# A nanobody against a Solimonas DUF3135 protein

The target is a DUF3135 domain-containing protein from Solimonas. Its site is mostly helical, with acidic side chains bordering a hydrophobic patch.

Target sequence: MSWRLPIGGPGPEPVEFLADALAASPARRESLWQELRTADPGTDQKLRVALMQSVPDHSGYNRAVAQKRLRKLLSQHLSPGQRAAAQVRLSELDSASQCQVEVQSLRQRMAAVVEIERRLNGGR

Starting nanobody: EVQLVESGGGLVQAGESLRLSCAASGSTSSINFMGWYRQPPGKQREGVAAIIAKDRTFYAESVKGRFAISKANAKNTVYLQMNSLRPEDTAVYYCKVLAGGSSYWGQGTQVTVSS

Co-folded model of the target and the binder:
Amino acid sequence: MSWRLPIGGPGPEPVEFLADALAASPARRESLWQELRTADPGTDQKLRVALMQSVPDHSGYNRAVAQKRLRKLLSQHLSPGQRAAAQVRLSELDSASQCQVEVQSLRQRMAAVVEIERRLNGGR
Amino acid sequence: EVQLVESGGGLVQAGESLRLSCAASGSTSSINFMGWYRQPPGKQREGVAAIIAKDRTFYAESVKGRFAISKANAKNTVYLQMNSLRPEDTAVYYCKVLAGGSSYWGQGTQVTVSS
Repeated sequence: MSWRLPIGGPGPEPVEFLADALAASPARRESLWQELRTADPGTDQKLRVALMQSVPDHSGYNRAVAQKRLRKLLSQHLSPGQRAAAQVRLSELDSASQCQVEVQSLRQRMAAVVEIERRLNGGR
Repeated sequence: EVQLVESGGGLVQAGESLRLSCAASGSTSSINFMGWYRQPPGKQREGVAAIIAKDRTFYAESVKGRFAISKANAKNTVYLQMNSLRPEDTAVYYCKVLAGGSSYWGQGTQVTVSS
């Protein structure tokens, strides 16, 4: 019977972990998440938890928490590989959040225009 | 069952450029990571650049702005364009691919940068 190292121990680079998580099915994402929750704590484990929380379709998904945790990690000592993964992913998450704010603003402006037109045309 | 073939290494002078190639063959449809690692003399292997998913690129800080990773979609080939080479870039460069939960390494190609 062969064993695999748990997620968060000695293993692939953080960007490789992110690639695997992004390509994984929802069921595999949930399995990865549960394994991470039981791994020994440390900077690498905290980074992988934050990266995994930025990936949708599993019970640990929370973009805002992932962003907060990535920012905290970037204020600490990280290896070059850890820093690269955290910086790029945080930049992606921040850009996506800004885009959502802009879309919501456009939707609100469109709804106001529709309501004005409804009132002018005798609407209810 | 992915095979990797690397090419493009050699001896160059500081400031010059090289382009490395890594062609993947075999069961390539599940590739989700293609990347370059290097092992300088007497040191541990370190990550250089990677492409994940469709077009997300990552670089080691020491090569950012000088190296560029790219891929040819139809050929399952990843490239590393190395500009403004320095003696510190001297290493054996390895291609790595992840496919279907397995990892695959190329044989390595030597890059030597003389001052």

All structures and binding outcomes here are computed predictions, not experimental findings. Residues are numbered sequentially, without an antibody scheme. Each trial makes swaps in the best binder so far, called the reference.

## The CDR1 and CDR2 contacts

Q: Trial 1 puts phenylalanine in place of Asn32, leucine in place of Phe33 and isoleucine in place of Phe58. On the target, Asn32 hydrogen-bonds to Ala19's backbone and touches Ala23, Phe33 covers Val15, Glu16 and Ala19, and Phe58 meets Val15, Ala85 and Val88. What happens?

A: The variant ranks worse, and the model cannot place it reliably. Losing a hydrogen bond or either original ring could be responsible.

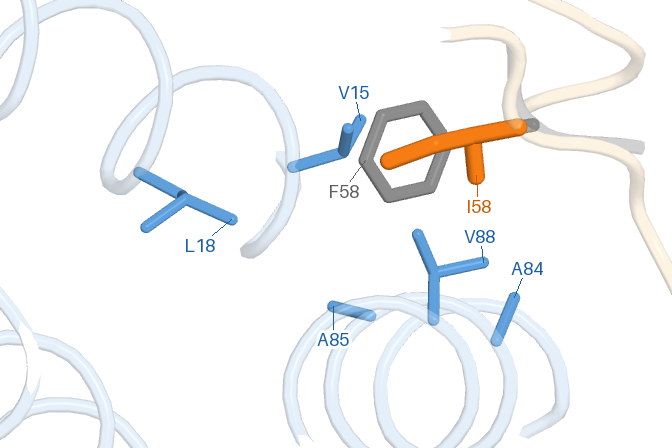
Isoleucine (orange) in place of Phe58 (gray), with target residues including Val15, Ala85 and Val88 (blue). Here and below, any dashes link polar atoms that lie close in one sampled model; the text follows the consensus of the predictions, so the two can differ.

Q: Trial 2 tests methionine in place of Asn32, beside target Ala19 and Ala23. How does it fare?

A: It ranks far worse, with no dependable pose. Methionine cannot donate asparagine's hydrogen bond, which suggests that polarity matters here.

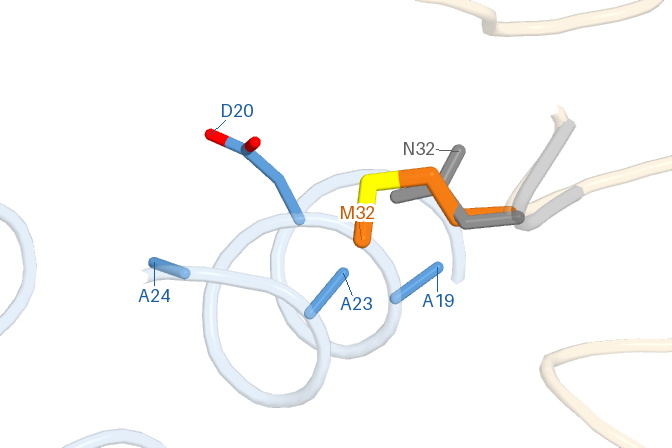
Methionine in place of Asn32, overlaid on the reference pose near target Ala19, Asp20 and Ala23.

Q: Trial 3 uses histidine in place of Phe33 and tryptophan in place of Phe58. Both original rings touch target Val15. What follows?

A: The calculation strongly disfavors the pair and leaves the pose uncertain. Histidine may be too polar, or tryptophan too bulky, for this patch.

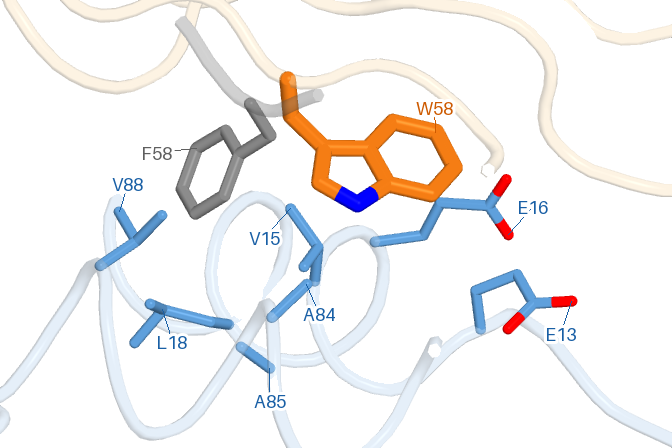
Tryptophan in place of Phe58, near target Val15, Leu18, Ala85 and Val88.

Q: Trial 4 combines aspartate in place of Phe33, tryptophan in place of Ile52 and isoleucine in place of Phe58. The old rings share target Val15, while Ile52 rests against target Leu18 and Ala19. What is the result?

A: This design badly underperforms in silico, and its placement is unresolved. Aspartate might repel target Glu16, though the other swaps could also disturb packing.

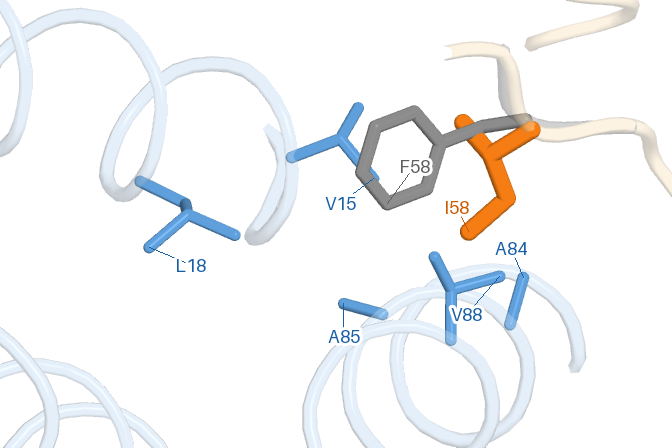
Isoleucine in place of Phe58, overlaid on the reference pose near target Val15, Ala85 and Val88.

## Around target Glu16 and Asp20

Q: Trial 5 has methionine in place of Thr57, which grazes target Val88, and tyrosine in place of Lys96, which forms a salt bridge with target Glu16. How does it rank?

A: Far worse, and no reliable complex emerges. Losing the charge pair is a plausible cause, but the swaps are not separated.

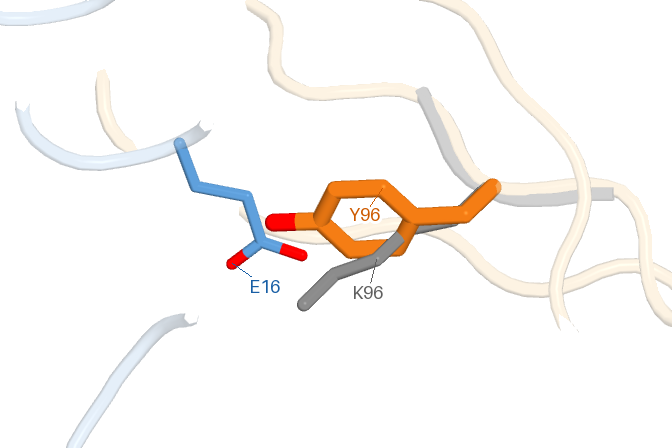
Tyrosine in place of Lys96, overlaid on the reference pose beside target Glu16.

Q: Trial 6 puts arginine in place of Lys96, the partner of target Glu16. What does that do?

A: The variant is much less likely to bind, by the model, and lacks a trustworthy pose. Arginine keeps the charge, so lysine's size and shape probably matter too.

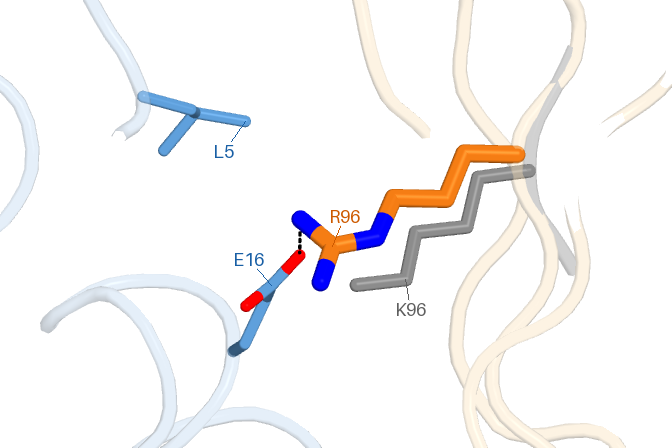
Arginine in place of Lys96, with target Leu5 and Glu16.

Q: Trial 7 pairs valine in place of Phe33 with arginine in place of Lys96. Both old residues lie against target Glu16. What happens?

A: The design ranks far worse and cannot be positioned with confidence. Arginine alone is already very costly, so valine's share is unknown.

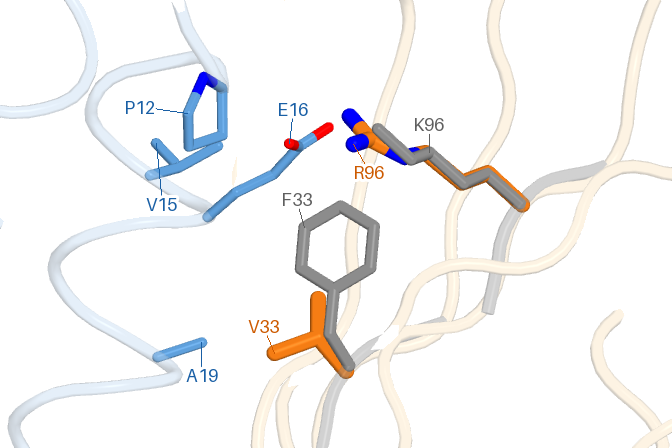
Arginine in place of Lys96 and valine in place of Phe33, overlaid on the reference pose near target Val15, Glu16 and Ala19.

Q: Trial 8 brings glycine in place of Lys54, which has no lasting target contact, and lysine in place of Leu98, which leans on target Glu16. How does it fare?

A: The modelled interface improves, and both swaps enter the reference. Lys98 keeps the packing and forms salt bridges with target Glu16 and Asp20, while binder Asn32 gains a hydrogen bond to that aspartate. Charge pairing is the likely benefit, although Gly54 may contribute.

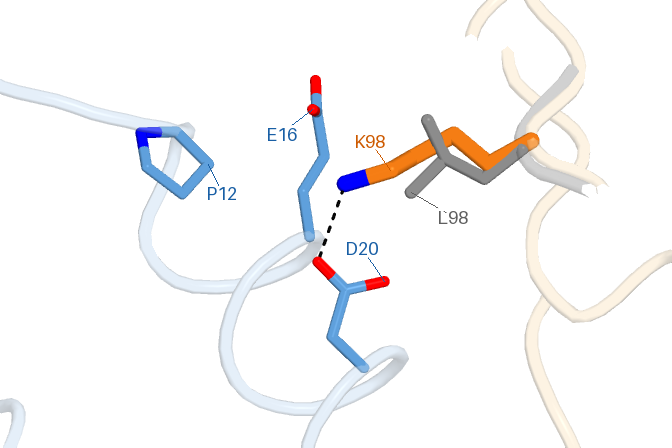
Lysine in place of Leu98, with target Pro12, Glu16 and Asp20.

Q: Trial 9 tests histidine in place of Asn32, which now hydrogen-bonds to target Asp20 and the Ala19 backbone and touches Ala23. What follows?

A: It outperforms the reference in silico and replaces it. His32 gives up the backbone bond, keeps the bond to target Asp20, and lies against Ala19 and Ala23. Its ring seems to combine packing with hydrogen bonding that phenylalanine and methionine cannot offer.

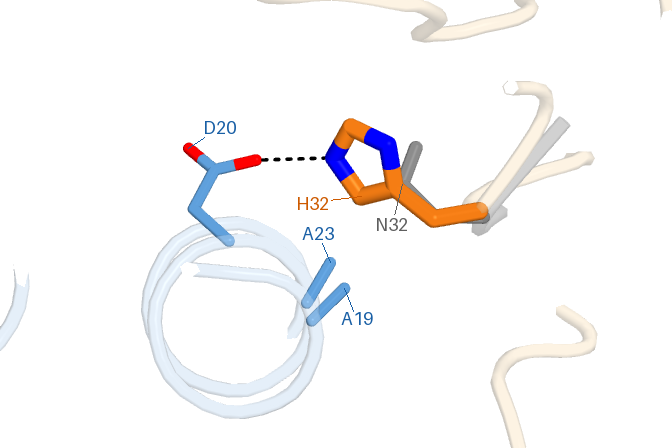
Histidine in place of Asn32, with target Ala19, Asp20 and Ala23.

## The hydrophobic patch and its rim

Q: Trial 10 introduces asparagine in place of Ser30, glycine in place of Asp55 and serine in place of Arg56. Of these, only Arg56 steadily contacts the target, touching Leu22 and pairing with Glu92, close to Arg89. What is the result?

A: The calculation favors this design, which becomes the reference. The pose shifts, Ser56 hydrogen-bonds to target Glu92, and binder Ile52 leaves target Leu18. Relief of repulsion from target Arg89 may outweigh the lost salt bridge, but no swap is isolated.

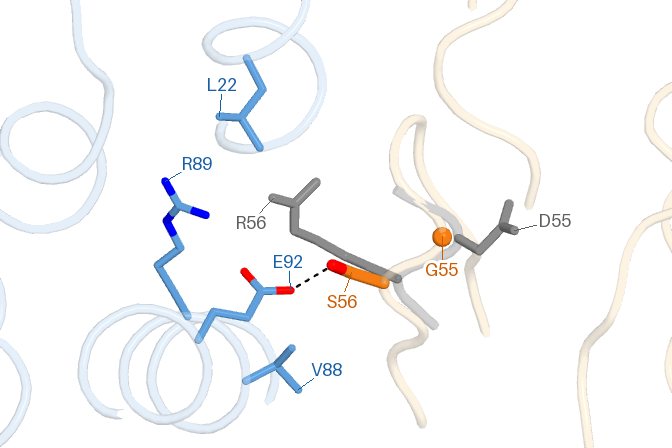
Serine in place of Arg56 and glycine in place of Asp55, with target Leu22, Arg89 and Glu92.

Q: Trial 11 puts leucine in place of Phe58, now nestled among target Val15, Leu18, Ala85 and Val88. How does it rank?

A: Far worse. Of those partners, Leu58 retains only Val15. The binder shifts, its Ile52 moving from target Ala19 to Val88 and its Ala53 meeting target Leu22. Leucine apparently cannot span the patch as the flat ring does.

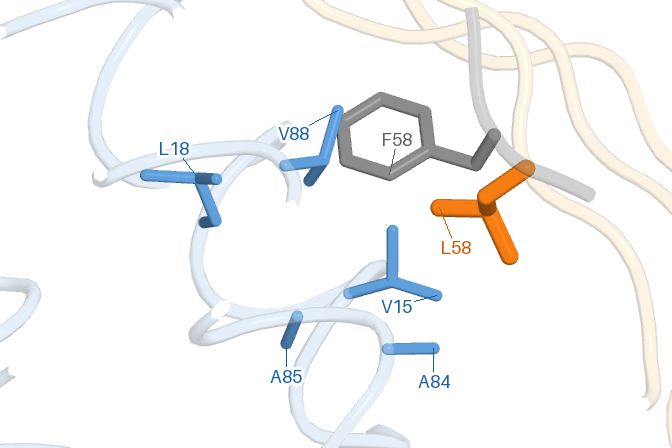
Leucine in place of Phe58, with target Val15, Leu18, Ala85 and Val88.

Q: Trial 12 uses histidine in place of Phe33, now against target Glu16 and Ala19, and tyrosine in place of Phe58 on the hydrophobic patch. What happens?

A: The modelled interface deteriorates sharply, leaving no credible pose. Both swaps add polar groups, which may be costly to bury.

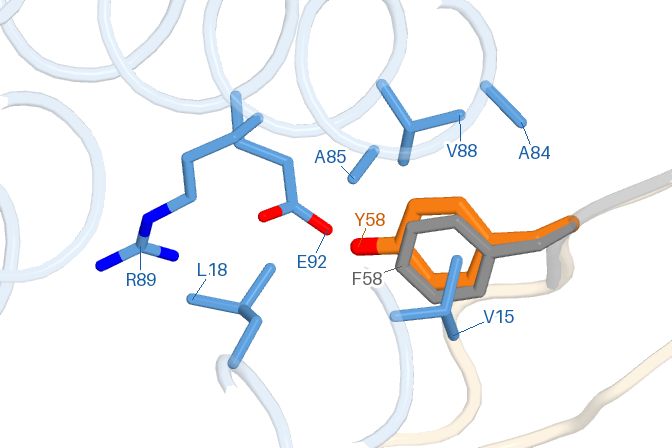
Tyrosine in place of Phe58, overlaid on the reference pose near target Val15, Leu18 and Val88.

Q: Trial 13 has tyrosine in place of both Phe33 and Phe58, whose contacts are as just described, plus isoleucine in place of Gly100, which has no regular target partner. How does it fare?

A: It is strongly disfavored by the calculation. Yet the tyrosines preserve the old contacts, except that position 58 loses target Leu18. The contacts do not explain so large a drop, though burying hydroxyl groups might.

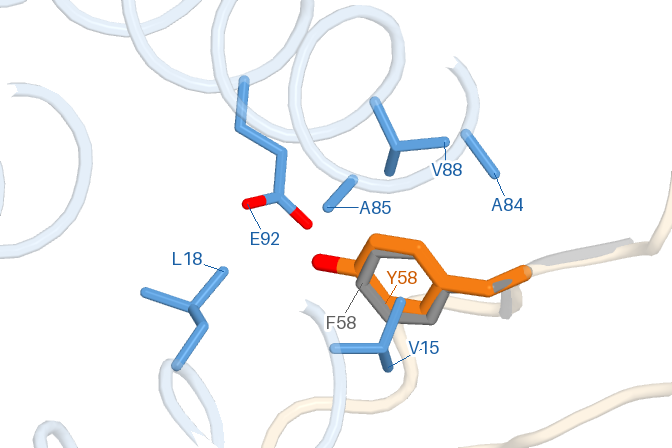
Tyrosine in place of Phe58, with target Val15, Leu18, Ala85 and Val88.

Q: Trial 14 tests serine in place of Phe58, over target Val15, Leu18, Ala85 and Val88. What follows?

A: The variant underperforms in silico. Ser58 touches target Val88 and hydrogen-bonds to the backbone of target Ala84. Binder Ile52 and Ser56 gain packing against target Leu18 and Glu92, respectively. These gains may partly offset the missing ring, making serine less costly than leucine.

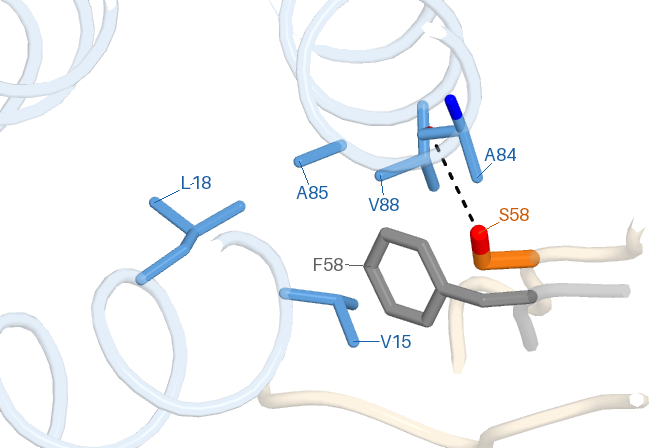
Serine in place of Phe58, with target Val15, Ala84 and Val88.

Q: Trial 15 puts threonine in place of Ile52, which rests on target Ala19. What does that do?

A: Binding becomes less likely, by the model. The pose moves and Thr52 only brushes that alanine, suggesting it is too small or polar here.

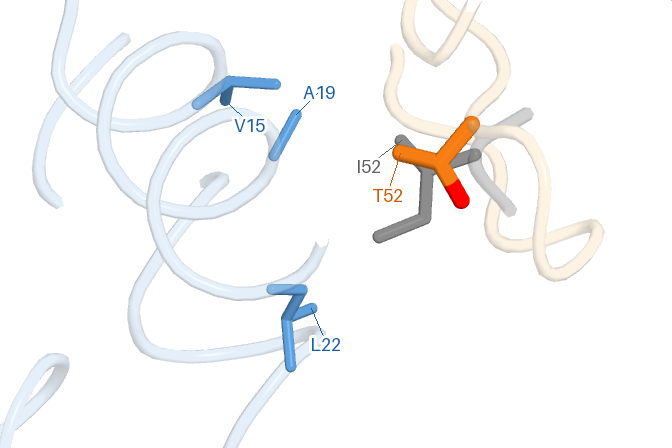
Threonine in place of Ile52, with target Val15, Ala19 and Leu22.

## The CDR3 tip

Q: Trial 16 combines aspartate in place of Ala99 with leucine in place of Gly101. Neither original residue consistently touches the target. How does it rank?

A: About the same, so the reference stays. The pose shifts, but neither new side chain finds a steady partner, which probably explains the tie.

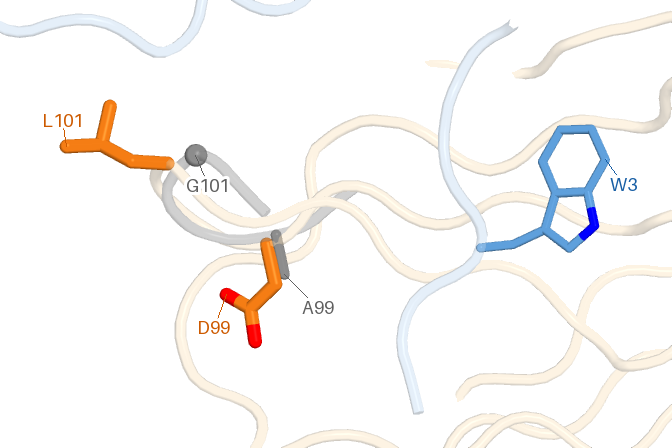
Leucine in place of Gly101 and aspartate in place of Ala99, with target Trp3.

## The whole interface

The best design comes from trial 10 and includes the swaps of trials 8 and 9. It ranks far better than the start, and its interface is predicted with confidence.

Its sequence: EVQLVESGGGLVQAGESLRLSCAASGSTSNIHFMGWYRQPPGKQREGVAAIIAGGSTFYAESVKGRFAISKANAKNTVYLQMNSLRPEDTAVYYCKVKAGGSSYWGQGTQVTVSS

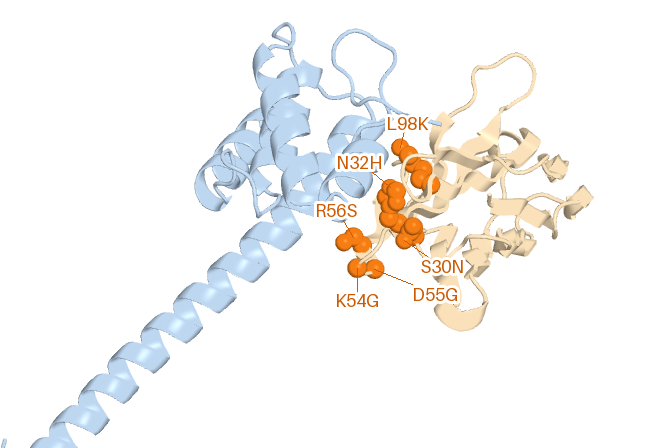
The whole complex, with the target pale blue, the binder pale orange and side chains differing from the start as orange spheres.

Facing target Glu16 and Asp20, the predictions favor lysines at binder positions 96 and 98, with histidine at 32 for both packing and hydrogen bonding. Over the hydrophobic patch they favor Phe33, Ile52 and Phe58, although Phe33 is never swapped alone. Near target Arg89 and Glu92, a small, neutral hydrogen-bonding residue appears to suit position 56; like Lys98, it is tested only alongside other swaps. The binder's framework adds hydrogen bonds from Tyr37 to target Glu16 and from Lys64 to target Gln87.

The predictions argue against methionine at 32, threonine at 52 and removing the ring at 58. They also favor caution with conservative-looking swaps, since arginine at 96 keeps the charge and leucine at 58 stays hydrophobic, yet each alone ranks far worse.